The binder covered a surface formed by a short helix near the N-terminus of the target, together with nearby loops, a strand and the C-terminal tail. Exposed aliphatic and aromatic side chains lay there among acidic groups. The target was a bacterial radical SAM core domain-containing protein, and the binder was a helical miniprotein of 73 residues.

Target sequence: MILLSDFYESVFGCKAYKIALDAGCTCPNRDGSKGTGGCIFCGGNGSGDFVPSRSLPVRAQVEEARTRISAKLCGRSGKRRGKLVAYFQNFSSTYGNPDALEEKFIEALGCDDVVGLAVATRPDCLGDDILSRLARMSEDTFVQIELGLQTSNERTGRLINRCYTDDDFSDAVLRIKRAAPKIHVVAHVIFGLPGEGEKDMMGTVDFVSGSGADGIKLTELYVIRGTGICAMYEGRKFEVLSKDEYFRLLSLALRRLPETMVVHRLTGDPPRKSLVAPLWASDKKRIMGESMAIAVKIMDETFKFP

Starting binder sequence: DDLDEYLERLARWIRYFAVRLEFAKRYGTPENVKRAYEKFNKILRKALKKTKDKDEIKLLKEGIKSLEEIYNE

Modelled complex:
């Protein structure tokens, strides 16, 4: 496996940070096209605590996101030390009018210190038009597409209301690779989905590893107030993973990854105000540090600098 | 023995640099490729100067050659 920080250093020659932006999209399993209610785990604002308002122009969203991270980047001198990756993470960020979406992506790329584009979407939301536009952008800039998979288990996929199949995911990866071999493709995976055991989760890791995806994003299931998954949790229909169980599963997953697989995330980033469970996921600094220590230990077992 | 374990880790470590150099070629600029190559080549050459072990010397020389081949393609 390759850590994201090492990958971005190799690509950009410096530190780079994803900044979360909102393209104003929805999903086809929310608007009635393929279903309603969305994925049962989705809180409606994507992941994390800090996403700019979708009512703002993209340039204003970039400036707001830059302000929120500036203290982390600049230290006491106030000077920025890193570059930005414009990350459209909310809902299906390729689901909409292709002209309007491309205009937003170009606006983000035109902002100071933005060196790349990352777009989170569904496997069934990559029409030929928007994909060809992303392919053209990838000729001149770094482009990353993150595809929701969550699980390779079709029964679990139906349970979470994702409204697409493993074949849809595999088709999307192949279509991206054919259209633009320079696009970095990332699979999003959730551990601890209802009814899944270790064999299901490692099967998902193996499925991603054989899919042609370039990267993996690993998160624990977390329960957000007001979601369909929250109703199941409160109804005692399943249990969330303990911290020790998640870290054991994470260690198994990381040891299974190909040498070329880029690891984009090791743990979830739940919105603290609406987090119901697991409560250990709210201690983001500690969990991030502990998950990174696991990854470094595995790298030391497979890689050691003299 | 500890030497064999070290040599296996060194081979995997050289592989990690090769993968990162390929990423710079695929996604980065010519300037970033040069920077990555020079960084990894310097690290391997520094290790080569410090060792007297014949097997370590062989691995490091093969690694340096491999990075040079990747860089020049």
């Amino acid at each position: 496996m390759i850590l994201l920080s090492d990958f971005y250093e190799s690509v950009f020659g410096c530190k780079a940070y994803k900044i979360a932006l909102d393209a104003g999209c929805t999903c086809p399993n929310r608007d009635g096209s393929k279903g309603t209610g969305g994925c049962i785990f989705c809180g409606g604002n994507g992941s994390g605590d800090f996403v700019p308002s979708r009512s703002l122009p993209v340039r204003a969203q970039v400036e707001e996101a830059r302000t929120r991270i500036s203290a982390k980047l600049c230290g006491r001198s106030g000077k920025r030390r890193g570059k930005l990756v414009a990350y459209f993470q909310n809902f299906s960020s390729t689901y909409g009018n292709p002209d309007a979406l491309e205009e937003k992506f170009i606006e983000a790329l035109g902002c100071d210190d933005v060196v790349g584009l990352a777009v989170a979407t569904r496997p069934d939301c990559l029409g030929d038009d928007i994909l060809s536009r992303l392919a053209r952008m990838s000729e001149d800039t770094f482009v990353q597409i993150e595809l929701g998979l969550q699980t390779s288990n079709e029964r679990t996929g139906r349970l979470i209301n994702r409204c697409y199949t493993d074949d849809d995911f595999s088709d999307a990866v192949l279509r991206i690779k054919r259209a633009a071999p320079k696009i970095h493709v990332v699979a999003h995976v959730i551990f601890g989905l209802p009814g899944e055991g270790e064999k299901d989760m490692m099967g998902t890791v193996d499925f991603v590893s054989g899919s042609g995806a370039d990267g993996i994003k690993l998160t624990e299931l977390y329960v957000i107030r007001g979601t369909g998954i929250c109703a199941m949790y409160e109804g005692r229909k399943f249990e969330v993973l303990s911290k020790d169980e998640y870290f054991r599963l994470l260690s198994l997953a990381l040891r299974r990854l190909p040498e070329t697989m880029v690891v984009h995330r090791l743990t979830g980033d739940p919105p603290r105000k609406s987090l119901v469970a697991p409560l250990w996921a709210s201690d983001k600094k500690r969990i991030m540090g502990e998950s990174m220590a696991i990854a470094v230990k595995i790298m030391d077992e497979t890689f050691k600098f003299p | 023995d500890d030497l064999d374990e070290y040599l296996e880790r060194l081979a995997r470590w050289i592989r990690y640099f090769a993968v990162r150099l390929e990423f710079a070629k695929r996604y980065g600029t010519p300037e970033n490729v040069k920077r990555a190559y020079e960084k990894f080549n310097k690290i391997l050459r520094k290790a080569l100067k410090k060792t007297k072990d014949k097997d370590e010397i062989k691995l490091l020389k093969e690694g340096i050659k491999s990075l040079e081949e990747i860089y020049n393609e």

All structures and binding effects described here were computed, and would need to be confirmed by experiment.

## Design 1: R20V, A24Q and I43V

In the binder's first helix, R20 lay against target D6, formed a salt bridge with E9 and hydrogen-bonded to S10, while A24 grazed S10. I43, in the second helix, rested on target F305. The combined R20V, A24Q and I43V substitutions greatly reduced predicted affinity for the target.

The complex could no longer be modelled with confidence, so no new contacts could be assigned. Valine favors helices less than arginine does, and glutamine needs more room than alanine, but no single mutation could be blamed. The starting sequence remained the running best.

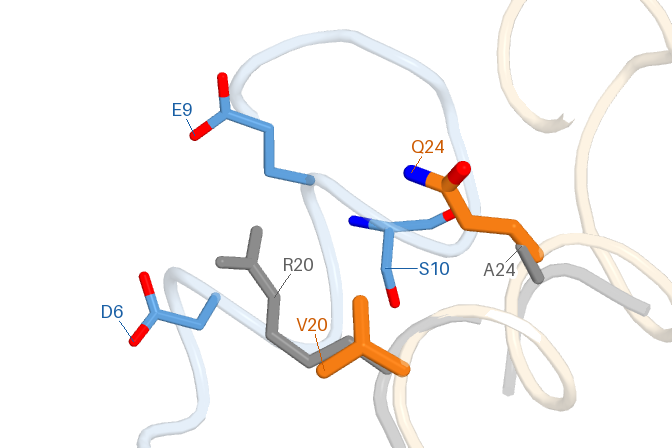
R20V and A24Q near target D6, E9 and S10, with old side chains in gray, new ones in orange and target residues in blue. Here and below, any dashes link polar atoms that lie close in one sampled model; the text counts only contacts that most of the models share.

## Design 2: R12N

R12, in the binder's first helix, leaned on T302 in the target's tail. In the models, R12N appeared to boost binding.

Asparagine kept that contact, added packing against F303 and hydrogen-bonded to the backbone of T302. Binder Y6 also reached target K304, and binder R9 engaged F303 and the backbone of E301. A short amide may have let the tail settle closer than a long arginine allowed. This design became the running best.

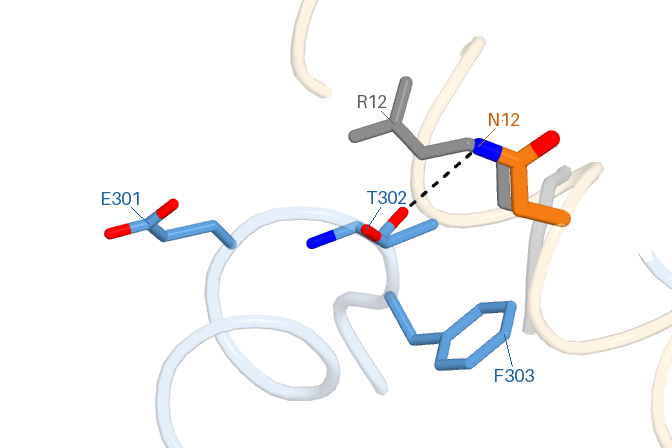
R12N beside target E301, T302 and F303.

## Design 3: F23L

Further along the same helix, F23 sat on a hydrophobic patch made of target I2, F7 and V262. With F23L in place, predicted binding rose.

Leucine held on to I2 and F7 but gave up V262. Binder V19, R20 and N32 gained packing against target E259, I2 and V11, respectively, while Y6 and R9 lost some of their hold on the tail. The smaller side chain probably let its neighbors seat better while keeping the patch covered. F23L was carried forward.

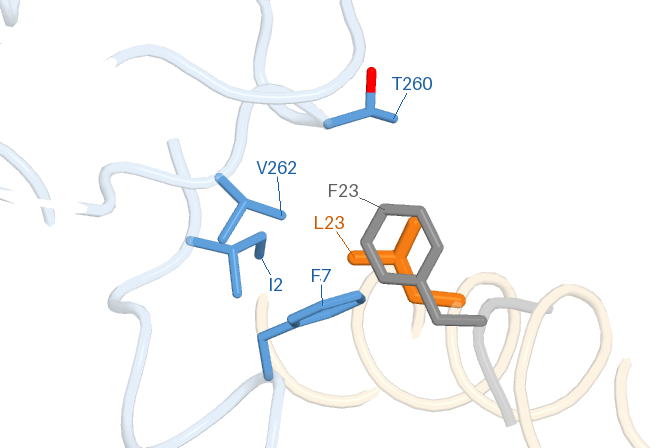
F23L with target I2, F7, T260 and V262.

## Design 4: R26K

Binder R26, late in the first helix, formed a salt bridge with target D214 and a hydrogen bond to the backbone of P181, but also lay near the like charge of K177. The R26K mutation spared predicted affinity for the target.

Lysine preserved the salt bridge and remained near K177. The backbone hydrogen bond disappeared, and binder W13 gained contact with target M299. That hydrogen bond seemed to contribute little on balance, and the running best kept R26.

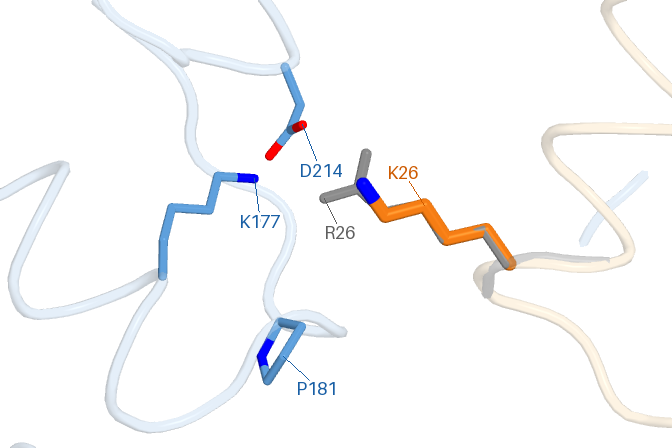
R26K among target K177, P181 and D214.

## Design 5: E62K

E62, in the binder's third helix, had no lasting contact with the target. Introduced into the running best, E62K produced no net change in computed binding.

The lysine reached target F305 and P306 and hydrogen-bonded to the backbone of P306. Chain ends are often mobile, which may explain why these contacts brought no evident benefit. The mutation was not adopted from this design.

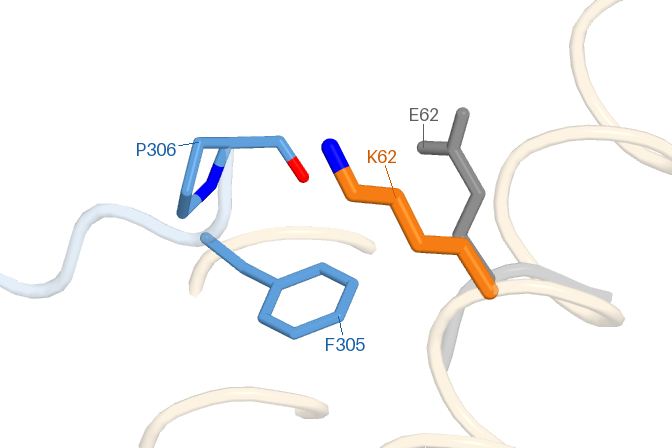
E62K near target F305 and P306.

## Design 6: R26Q

R26Q removed the charge from the binder residue that paired with target D214, bonded to P181 and lay near K177. The substitution was predicted to be neutral with respect to affinity.

Glutamine only brushed P181 and K182, while binder W13 and N32 picked up contacts with target M299 and G13. Losing the attraction to D214 may have been offset by relief from the repulsion of K177. A salt bridge beside a like charge can be worth less than it looks. The running best was unchanged.

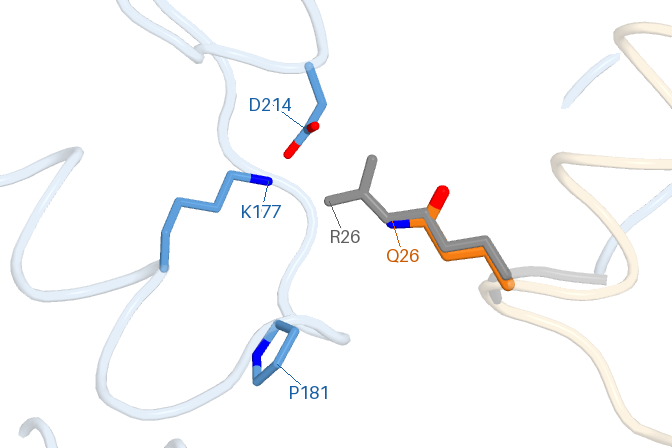
R26Q with target K177, P181 and D214.

## Design 7: Y27H

Binder Y27, late in the first helix, nestled among target F7, V11, F142, K182 and H184, and hydrogen-bonded to H184. According to the calculations, Y27H appeared to compromise binding.

Histidine kept the bond to H184 and added another to the backbone of K182, but no longer packed against V11 or K182. Binder R26 also lost its bond to P181. The smaller, more polar ring probably filled this largely hydrophobic pocket less well, and extra hydrogen bonding did not compensate. Y27 was retained.

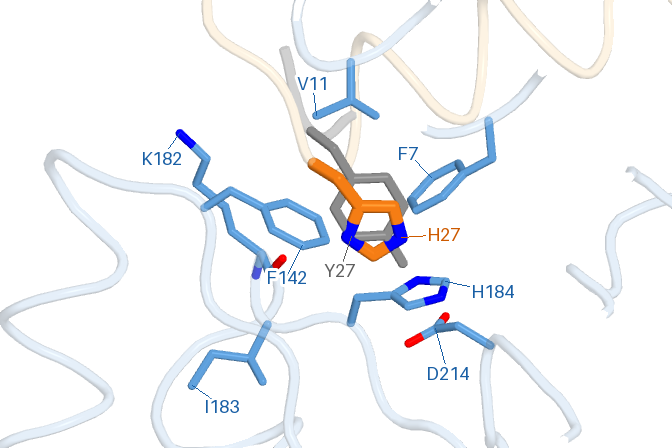
Y27H among target F7, V11, F142, K182, I183, H184 and D214.

## Design 8: A11K

A11, in the binder's first helix, touched target F305. With A11K in place, modelled binding stayed level.

Lysine found no regular partner on the target. The alanine's contact with the tail therefore seemed dispensable, and the running best stood.

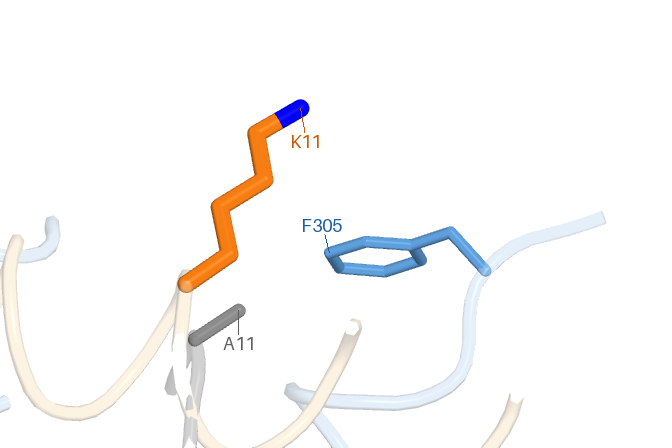
A11K near target F305.

## Design 9: S66A

S66 lay in the binder's third helix, without a persistent target contact. The S66A mutation left expected affinity about the same.

Alanine likewise stayed clear of the target, and binder R35 lost a contact with target G13. Alanine generally favors helices, but any such advantage did not show here, and the mutation was not kept.

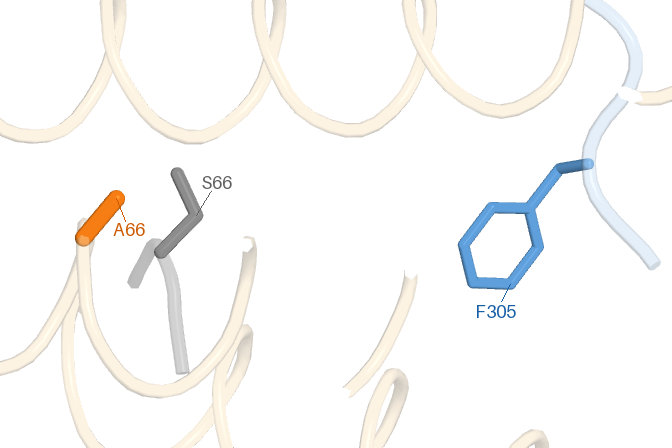
S66A with target F305.

## Design 10: V19I, R20L and E62K

Binder V19 packed against target I2, E259 and T260. Its neighbor R20 touched I2 and made a polar network with D6, E9 and S10, while E62 had no stable partner. Introduced together into the running best, V19I, R20L and E62K produced a gain in predicted binding.

I19 met the same residues as valine had, and L20 lay against D6 and S10 without the arginine's polar bonds. K62 made no lasting contact this time, and binder W13 gained target M299. Fuller nonpolar packing along the first helix was a plausible cause, since E62K alone had been neutral, but the individual contributions could not be separated. The salt bridge from R20 to E9 was apparently not essential. All three mutations entered the running best.

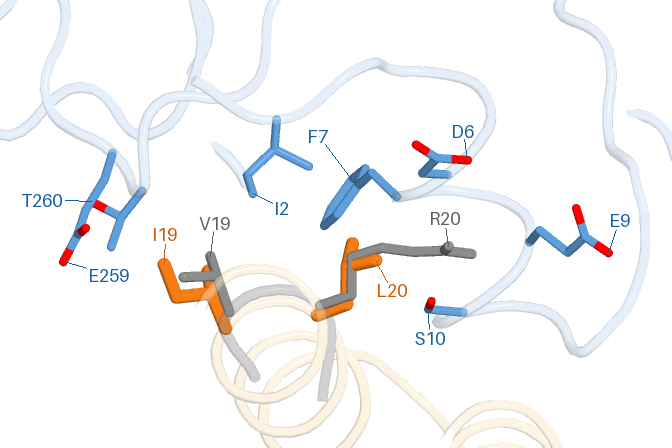
V19I and R20L against target I2, D6, F7, E9, S10, E259 and T260.

## Design 11: L59I

L59 belonged to the binder's third helix and lay away from the target. The L59I substitution had little effect on predicted affinity.

Isoleucine also remained outside the interface, as might be expected for an exchange of isomers at this distance. The running best kept leucine.

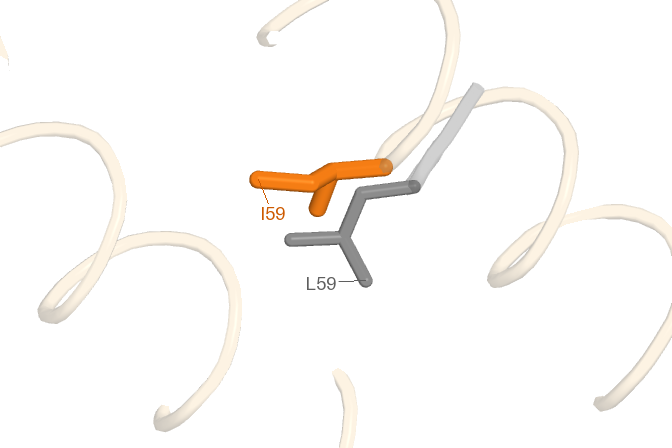
L59I, with no target residue close enough to be drawn.

## Design 12: N32V

N32, in the binder's second helix, packed against target V11, F12 and G13 and hydrogen-bonded to the backbone of V11 and F12. In the models, N32V appeared to weaken binding.

Valine touched only G13, and a new hydrogen bond from the backbone of binder L20 to target S10 did not make up the difference. V11 and F12 end the target helix, where backbone carbonyls are typically left exposed. The asparagine amide probably capped them, which a hydrocarbon side chain cannot do. N32 stayed.

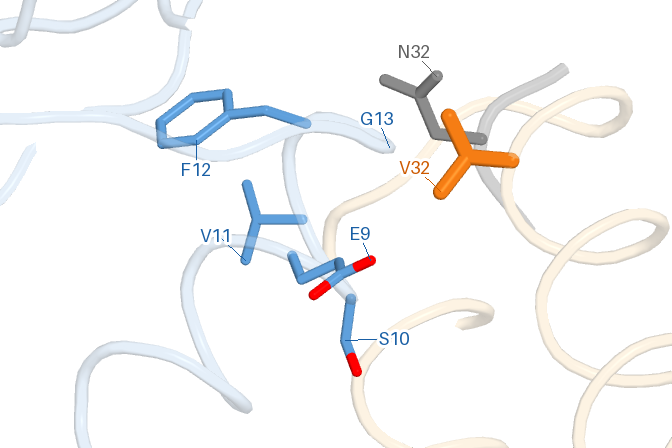
N32V beside target E9, S10, V11, F12 and G13.

## Design 13: L20Y

Binder L20 rested on D6 and S10 of the target helix. With L20Y in place, predicted binding fell sharply.

Tyrosine retained only S10. Binder Y16 lost its packing on target D6 and its hydrogen bond to the backbone of L3, and W13 shifted from M299 to F305. A broad, rigid ring may have disturbed the seating of the helix at a site that had accommodated leucine and flexible arginine. The running best kept L20.

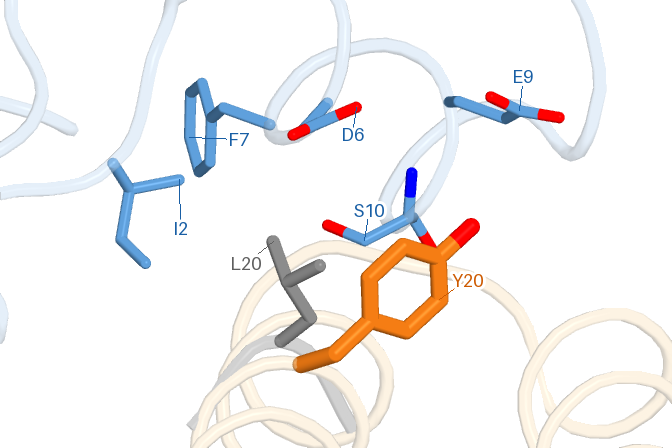
L20Y with target I2, D6, F7, E9 and S10.

## Design 14: N32D

N32D placed a carboxylate on the binder residue that bonded to the backbone of target V11 and F12 and touched G13. The mutation severely compromised computed affinity.

Aspartate still packed against V11 and F12, but the hydrogen bonds and the G13 contact were gone. Although shaped like asparagine, it cannot donate hydrogen bonds when ionized, and its charge would be unwelcome at the electronegative C-terminal end of a helix. This could explain why it fared even worse than valine. It was not carried forward.

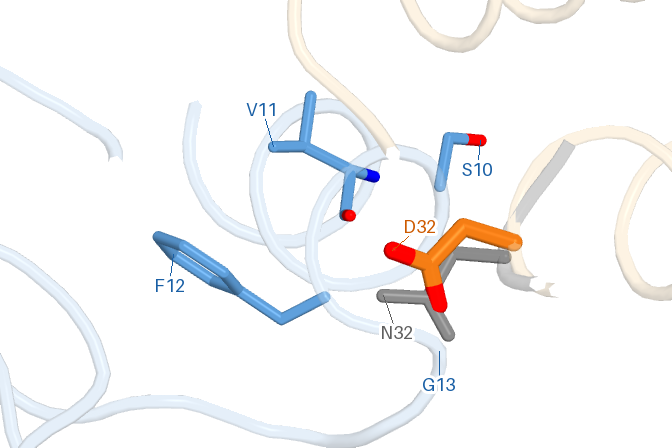
N32D next to target S10, V11, F12 and G13.

## The resulting binder

The best overall was design 10, which carried R12N, V19I, R20L, F23L and E62K. Its interface was modelled with confidence, and its predicted binding was far better than that of the starting sequence.

Final binder sequence: DDLDEYLERLANWIRYFAILLELAKRYGTPENVKRAYEKFNKILRKALKKTKDKDEIKLLKKGIKSLEEIYNE

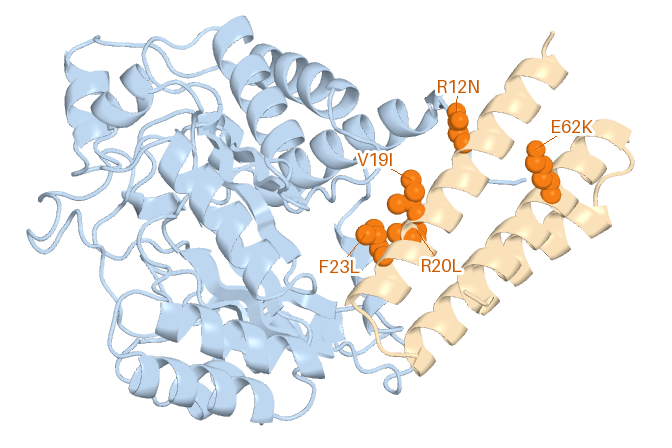
The final complex, with the target in pale blue, the binder in pale orange and side chains that differ from the start as orange spheres.

## What the predictions favored

The binder's first helix carried most of the interface. The predictions favored aliphatic side chains along its middle: leucine at 23 over target I2 and F7, and, tested only jointly, isoleucine at 19 and leucine at 20. Tyrosine at 27 suited the pocket around target F7, V11, F142 and H184, and asparagine at 32 suited the backbone at the end of the target helix. Asparagine was also preferred to arginine at 12, although its contacts with the tail did not persist in the final model.

Other binder contacts were present but never varied: W13 on target M299, Y16 on I2, D6 and M299, and salt bridges from R15 to E259 and from K39 to E9. Binder position 26 tolerated lysine or glutamine, and the single mutations tried at 11, 59, 62 and 66 made little difference.

The models argued against tyrosine at 20, histidine at 27, and the combination of R20V, A24Q and I43V. At 32 they disfavored side chains unable to donate a hydrogen bond, above all the negatively charged aspartate.